Side-chain edits in a minibinder designed against a Cloeon dipterum replication protein A OB domain-containing protein

The binder covered a surface made of a strand face, a helix and loops near both ends of the target, a replication protein A OB domain-containing protein from Cloeon dipterum. Nothing here was measured: all structures and binding outcomes came from computational prediction.

Target sequence: MDILCVRTLGENLKSLVGRNVVLMGFVQSVHSSNSSINLRTTDQIIVNVTFPDSLPDAPTGYIQVWGSVENQCTVNAEDYWQFTSEQPFDEKSYNGAVQAMTSLKDYIHSPQS

Starting binder, 94 residues: GPKIRVYAFQQDPKMKIVIKEVEVEIVGNIVTVTVTDTDGNVYTAVVPMKFKKDDETVNVFVDLKNDGNVTIGVVVDDQITVVKLKPKKKKKHQ

At the outset, the binder's first strand lay against target Arg7, Met24, Phe83 and Phe89, while its fifth to seventh strands covered the target helix around Ser93 to Met101. Each trial edited the parent sequence, meaning the best design so far, and was compared with it. All edits refer to binder residues.

Trial 1. p.Asp67Val + p.Ile80Tyr gave a predicted loss, and the parent sequence was kept. Loop residue Asp67 had rested against target Leu4, whereas valine found no stable partner. In the seventh strand, tyrosine lay on target Gly96 as isoleucine had, so the larger ring brought no new contact. Either edit could have been responsible.

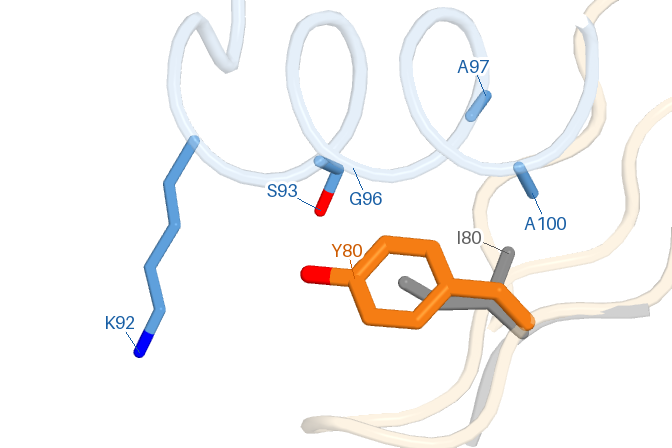
The p.Ile80Tyr edit near target Lys92, Ser93, Gly96 and Ala97, with the old side chain gray, the new one orange and target residues blue. Dashes in these pictures mark polar contacts in a single prediction; some don't hold up in repeat predictions, and the text doesn't count them.

Trial 2. p.Phe61Ser + p.Asp67Glu was predicted to bind far worse and was discarded. Phe61, in the fifth strand, had covered target Ser93, Tyr94 and Ala97, and Asp67 had touched target Leu4. The variant could not be placed reliably on the target. Replacing a broad nonpolar ring with a small hydroxyl side chain seemed the likelier cause, although it was not tested alone.

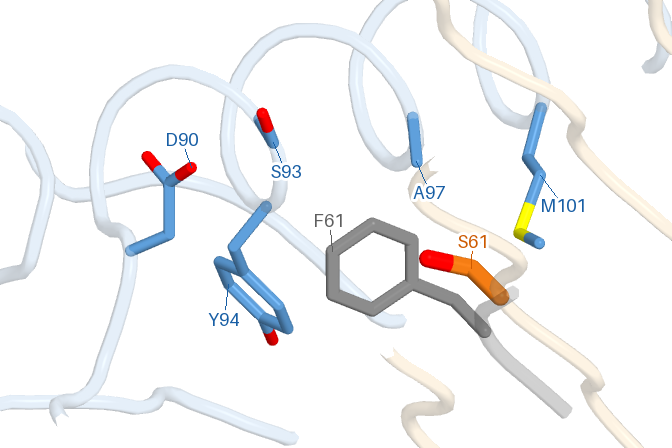
The p.Phe61Ser edit beside target Ser93, Tyr94 and Ala97.

Trial 3. p.Asn59Met + p.Phe61Tyr scored far below the parent sequence and was dropped. Again no dependable complex emerged. Asn59, also in the fifth strand, had hydrogen-bonded to target Asp90 and Ser93, a role methionine is poorly suited to fill. Tyrosine preserved the ring at position 61 but added a hydroxyl that may have been hard to accommodate against the helix.

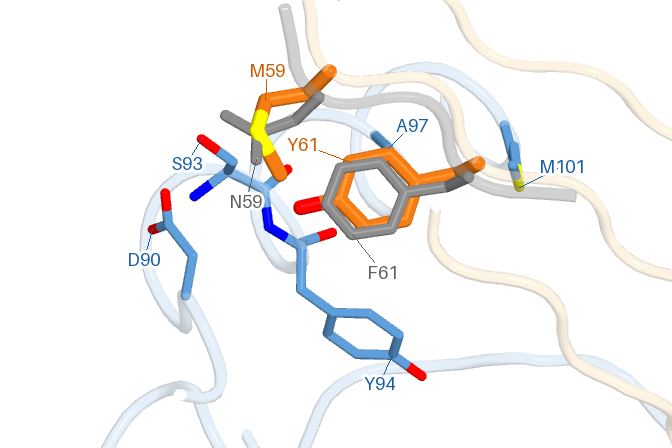
The p.Asn59Met + p.Phe61Tyr edits with target Asp90, Ser93, Tyr94 and Ala97.

Trial 4. p.Asp12Pro + p.Val75Trp produced a large predicted loss and was rejected. Loop residue Asp12 had only grazed target Trp66, and Val75 in the sixth strand had sat against target Ser93. The variant's position on the target was too uncertain to interpret. Proline might have distorted the loop, or tryptophan might have crowded the helix.

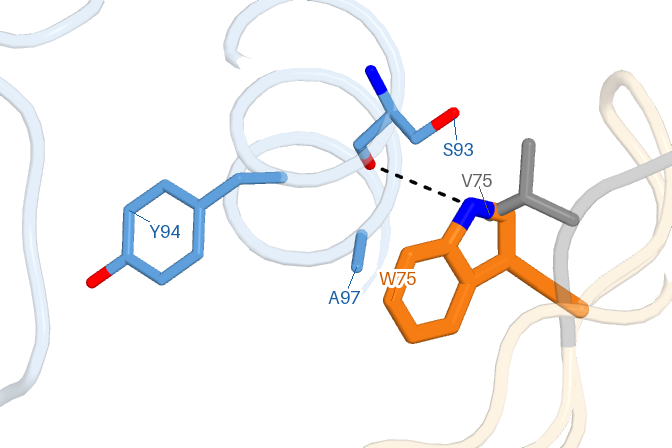
The p.Val75Trp edit facing target Ser93, Tyr94 and Ala97.

Trial 5. p.Ile17Lys + p.Val82Ala was predicted to bind better and became the parent sequence. Loop position 17 made no lasting target contact in either form. In the seventh strand, alanine retained valine's contacts with target Ala100, Met101 and Leu104. The binder shifted, and its Arg5 reached target Pro88. A smaller side chain may have let the sheet settle against the helix, though a contribution from Lys17 could not be excluded.

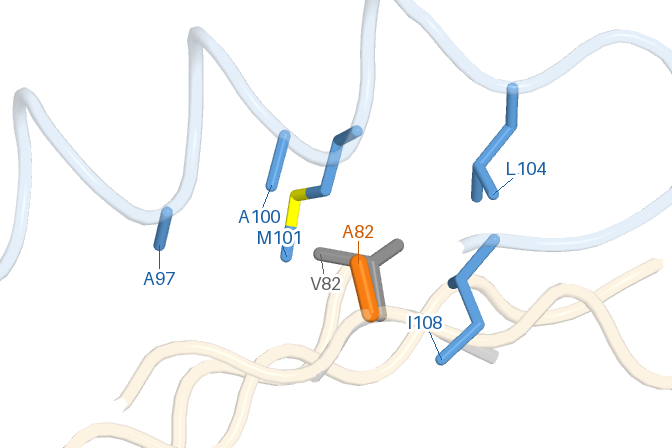
The p.Val82Ala edit among target Ala100, Met101 and Leu104.

Trial 6. p.Gln11Leu + p.Ala82Phe was a much poorer predicted binder and was not retained. Loop residue Gln11 had hydrogen-bonded to target Cys5 and Trp66; leucine instead packed against target Cys5, Arg7 and Val22. Phe82 reached target Ile108 but left Met101. The binder moved, gaining a salt bridge from Lys14 to target Glu78 while Arg5 and Tyr7 lost contacts at target Gln87 and Pro88. Bulk at position 82 may have forced this displacement.

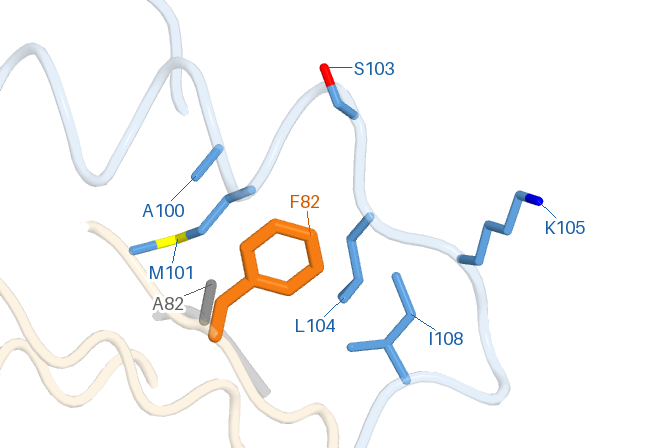
The p.Ala82Phe edit near target Ala100, Met101, Leu104 and Ile108.

Trial 7. p.Tyr7Val + p.Asn59Asp was expected to hurt binding severely, so the parent sequence stood. First-strand Tyr7 had contacted target Phe83 and Phe89 and hydrogen-bonded to the Pro88 backbone; valine kept only Phe83. Asp59 still bonded to target Ser93 but placed a negative charge beside target Asp90, formerly a hydrogen-bond partner. Lost aromatic packing and charge repulsion were both plausible causes, despite a new salt bridge from binder Arg5 to target Asp90.

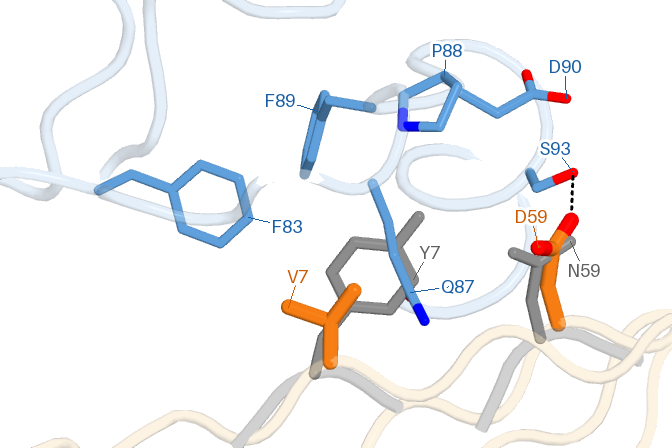
The p.Tyr7Val + p.Asn59Asp edits with target Phe83, Pro88, Phe89, Asp90 and Ser93.

Trial 8. With p.Pro13Arg + p.Ala82Thr, the predicted loss was large, and neither edit was kept. Arginine maintained the loop proline's contacts with target Trp66 and Asp79 and added a salt bridge to Glu78. Thr82 lost target Leu104. A branched, polar side chain may have suited this nonpolar patch poorly, and removing proline may have loosened the loop.

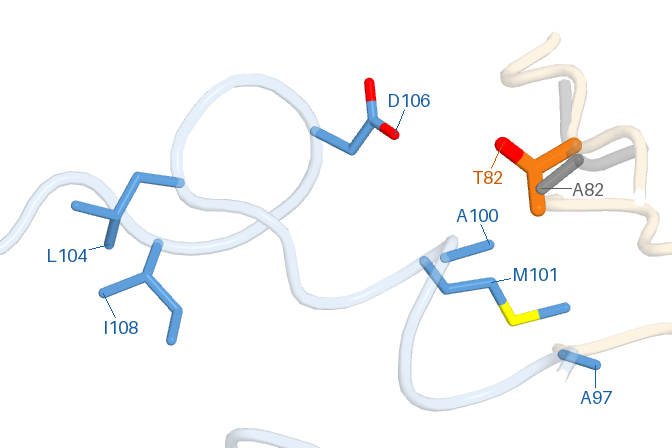
The p.Ala82Thr edit beside target Ala100, Met101 and Leu104.

Trial 9. p.Gln11Thr + p.Ala82Val scored below the parent sequence and was set aside. Threonine kept the main-chain hydrogen bond to target Trp66 and touched Cys5 and Val22, but lacked glutamine's bond to the Cys5 backbone. Val82 no longer met target Leu104. New polar contacts, from binder Tyr7 to target Asp90 and binder Lys14 to target Glu78, evidently did not compensate.

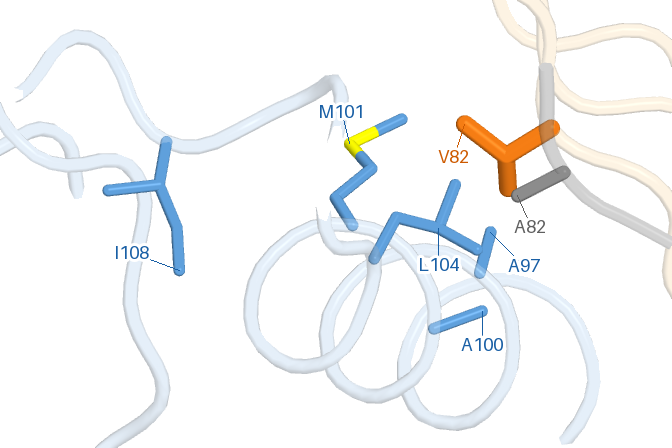
The p.Ala82Val edit with target Ala97, Ala100, Met101 and Leu104.

Trial 10. p.Gln11Met + p.Asn66His left predicted binding essentially unchanged, and the parent sequence remained. Methionine gave up the hydrogen bond to target Cys5 but lay along Cys5, Val6 and Val22 and preserved the main-chain bond to Trp66. In another loop, Asn66 had contacted target Leu4, whereas histidine only brushed Asp2 and Cys5. Added nonpolar packing may have offset these losses.

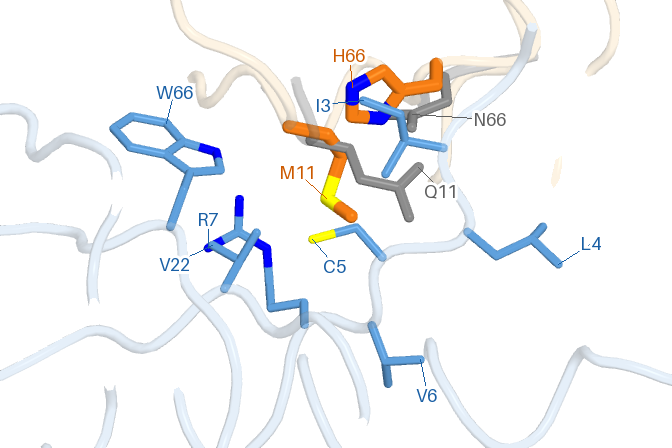
The p.Gln11Met + p.Asn66His edits near target Leu4, Cys5, Val6, Val22 and Trp66.

Trial 11. p.Gln10Arg + p.Asn66Gln yielded a predicted gain, and both edits were carried forward. First-strand position 10 still hydrogen-bonded to target Gln64 through its main chain, an interaction available to either residue. Gln66 rested on target Leu4 just as asparagine had. The contacts therefore did not explain the improvement.

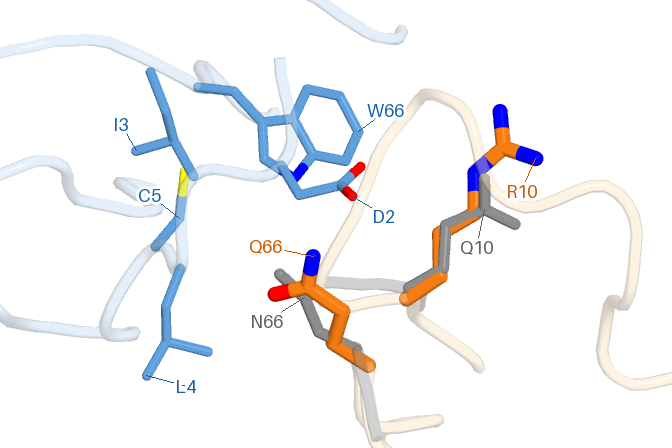
The p.Gln10Arg + p.Asn66Gln edits with target Leu4, Cys5 and Trp66.

Trial 12. p.Gly73Glu + p.Ala82Val was predicted to bind much worse and was abandoned. Sixth-strand Gly73 had scarcely reached target Met101; glutamate pressed against Ala97, bringing charge to a nonpolar part of the helix. Val82 kept target Leu104 but lost Ala100 and Met101, and binder Arg5 and Tyr7 lost packing against target Pro88 and Gln87, respectively. The added volume may have held the sheet away from the helix.

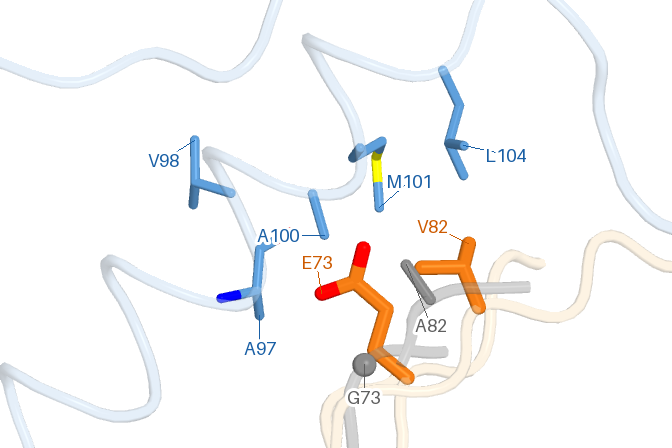
The p.Gly73Glu + p.Ala82Val edits facing target Ala97, Ala100, Met101 and Leu104.

Trial 13. p.Phe61Asn + p.Asp63Asn scored far below the parent sequence, which was retained. No trustworthy binding arrangement was found. The edits removed both the ring that covered target Ser93, Tyr94 and Ala97 and the fifth-strand charge that paired with target Arg7. All tested replacements of Phe61 had now accompanied large predicted losses, although always alongside a second edit.

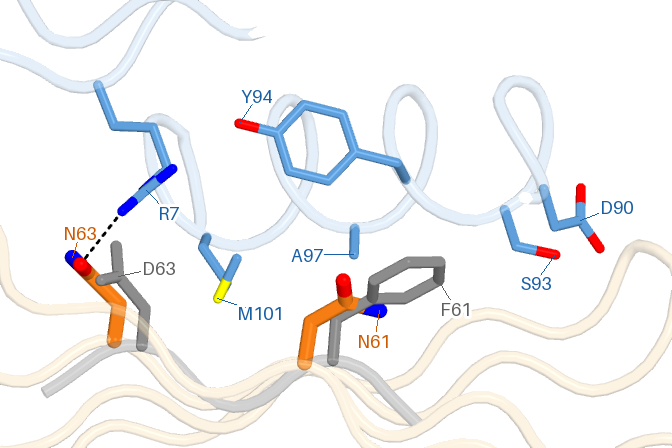
The p.Phe61Asn + p.Asp63Asn edits with target Arg7, Ser93, Tyr94 and Ala97.

Trial 14. p.Tyr7Trp + p.Thr71Ala was a better predicted binder and replaced the parent sequence. Tryptophan surrendered the hydrogen bond to target Pro88 but kept Phe83, Gln87 and Phe89 and extended to Ser85. Sixth-strand Ala71 contacted target Met101 as threonine had. Binder Thr44, Asn69 and Lys84 gained contacts with target Ser110, Tyr107 and Leu104, respectively, while Asn59 lost its bond to target Asp90. The broader ring and a closer fit over Met101 could each have contributed.

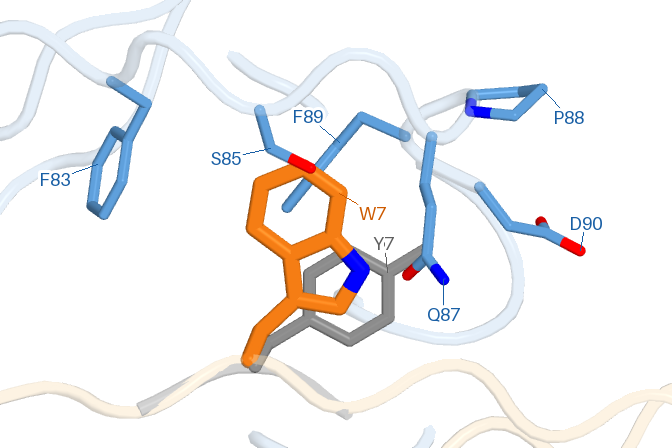
The p.Tyr7Trp edit among target Phe83, Ser85, Gln87, Pro88 and Phe89.

Trial 15. p.Thr44Leu + p.Asn69His scored about level with the parent sequence and was not adopted. Fourth-strand Thr44 had made a main-chain hydrogen bond to target Ser110, and sixth-strand Asn69 had touched target Tyr107. Neither replacement held a consistent contact, and binder Lys84 lost hydrogen bonds to target Leu104 and Ile108. These peripheral interactions appeared to be dispensable.

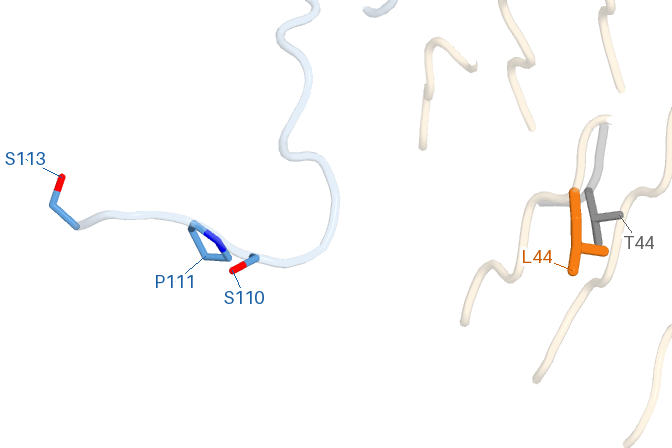
The p.Thr44Leu edit near target Ser110, Pro111 and Ser113.

Trial 16. p.Trp7Tyr + p.Val83Tyr was expected to hurt binding and was not carried forward. Tyr7 regained the bond to target Pro88 and kept Phe89, but lost Phe83, Ser85 and Gln87. In the seventh strand, Val83 had hardly met target Leu104, whereas tyrosine lay against Ile108. Binder Asn59 and Lys86 gained hydrogen bonds, but Phe9 and Arg10 lost target Gln64. The result fitted a preference for tryptophan at position 7 without isolating it.

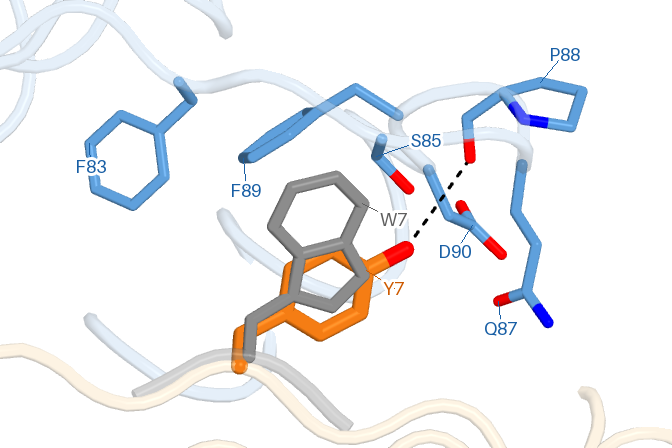
The p.Trp7Tyr edit beside target Phe83, Ser85, Gln87, Pro88 and Phe89.

Trial 17. p.Lys14Ile + p.Val46Ile brought a large predicted loss and was discarded. Loop position 14 had no persistent target contact before or after, and fourth-strand Ile46 touched target Pro111 more fully than valine had. Elsewhere, binder Phe9 exchanged target Gln64 for Phe89, while Arg5 and Arg10 lost contacts with target Pro88 and Trp66, respectively. The local contacts offered no clear reason for so large an effect.

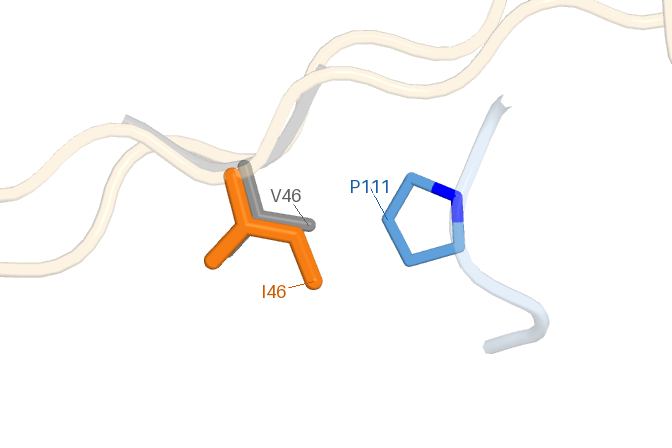
The p.Val46Ile edit next to target Pro111.

Trial 18. p.Phe9Trp + p.Lys65Met was predicted to bind far worse, and the parent sequence was kept. First-strand Trp9 retained phenylalanine's contacts with target Arg7, Met24, Gln64, Phe83 and Tyr94 and added Phe89. Fifth-strand Met65 packed against target Tyr107, which lysine had only skimmed. However, binder Gln11, Thr44 and Asn69 lost contacts with target Cys5, Ser110 and Tyr107, respectively. Tryptophan may have overfilled the pocket, although the methionine could also have contributed.

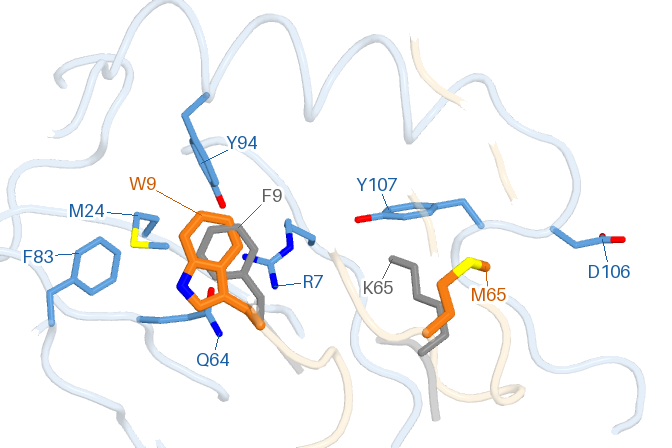
The p.Phe9Trp + p.Lys65Met edits with target Arg7, Met24, Phe83, Tyr94 and Tyr107.

The best design came from trial 14 and carried p.Tyr7Trp + p.Gln10Arg + p.Ile17Lys + p.Asn66Gln + p.Thr71Ala + p.Val82Ala. It was predicted to bind far better than the starting binder, and its interface was modelled with confidence.

Final binder: GPKIRVWAFRQDPKMKKVIKEVEVEIVGNIVTVTVTDTDGNVYTAVVPMKFKKDDETVNVFVDLKQDGNVAIGVVVDDQITAVKLKPKKKKKHQ

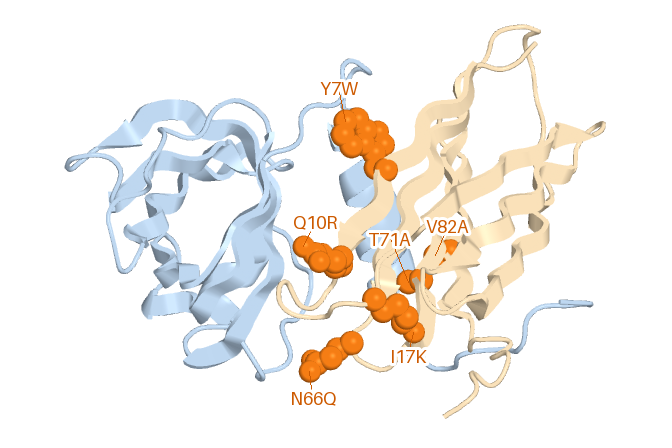
The whole final complex, with the target pale blue, the binder pale orange and side chains differing from the start shown as orange spheres.

Because edits were always paired, the preferences at individual positions remained inferences. The predictions favored an aromatic core: tryptophan at binder position 7 over target Phe83 and Phe89, phenylalanine at 9 between target Met24, Phe83 and Tyr94, and phenylalanine at 61 against the target helix. They also favored small side chains facing that helix around target Ala97 to Leu104, namely alanine at binder positions 71 and 82 and glycine at 73.

Around this core, the preferred design kept Asp63 paired with target Arg7, a neutral Asn59 near target Asp90, and main-chain hydrogen bonds from binder positions 10 and 11 to target Gln64 and Trp66. Glutamine or methionine appeared acceptable at 11, and the contacts of binder positions 44 and 69 with the target's C-terminal loop seemed to matter less. The predictions argued against added bulk at binder positions 9, 73, 75 and 82, a small residue at 7, polar replacements at 61, and negative charge beside target Asp90.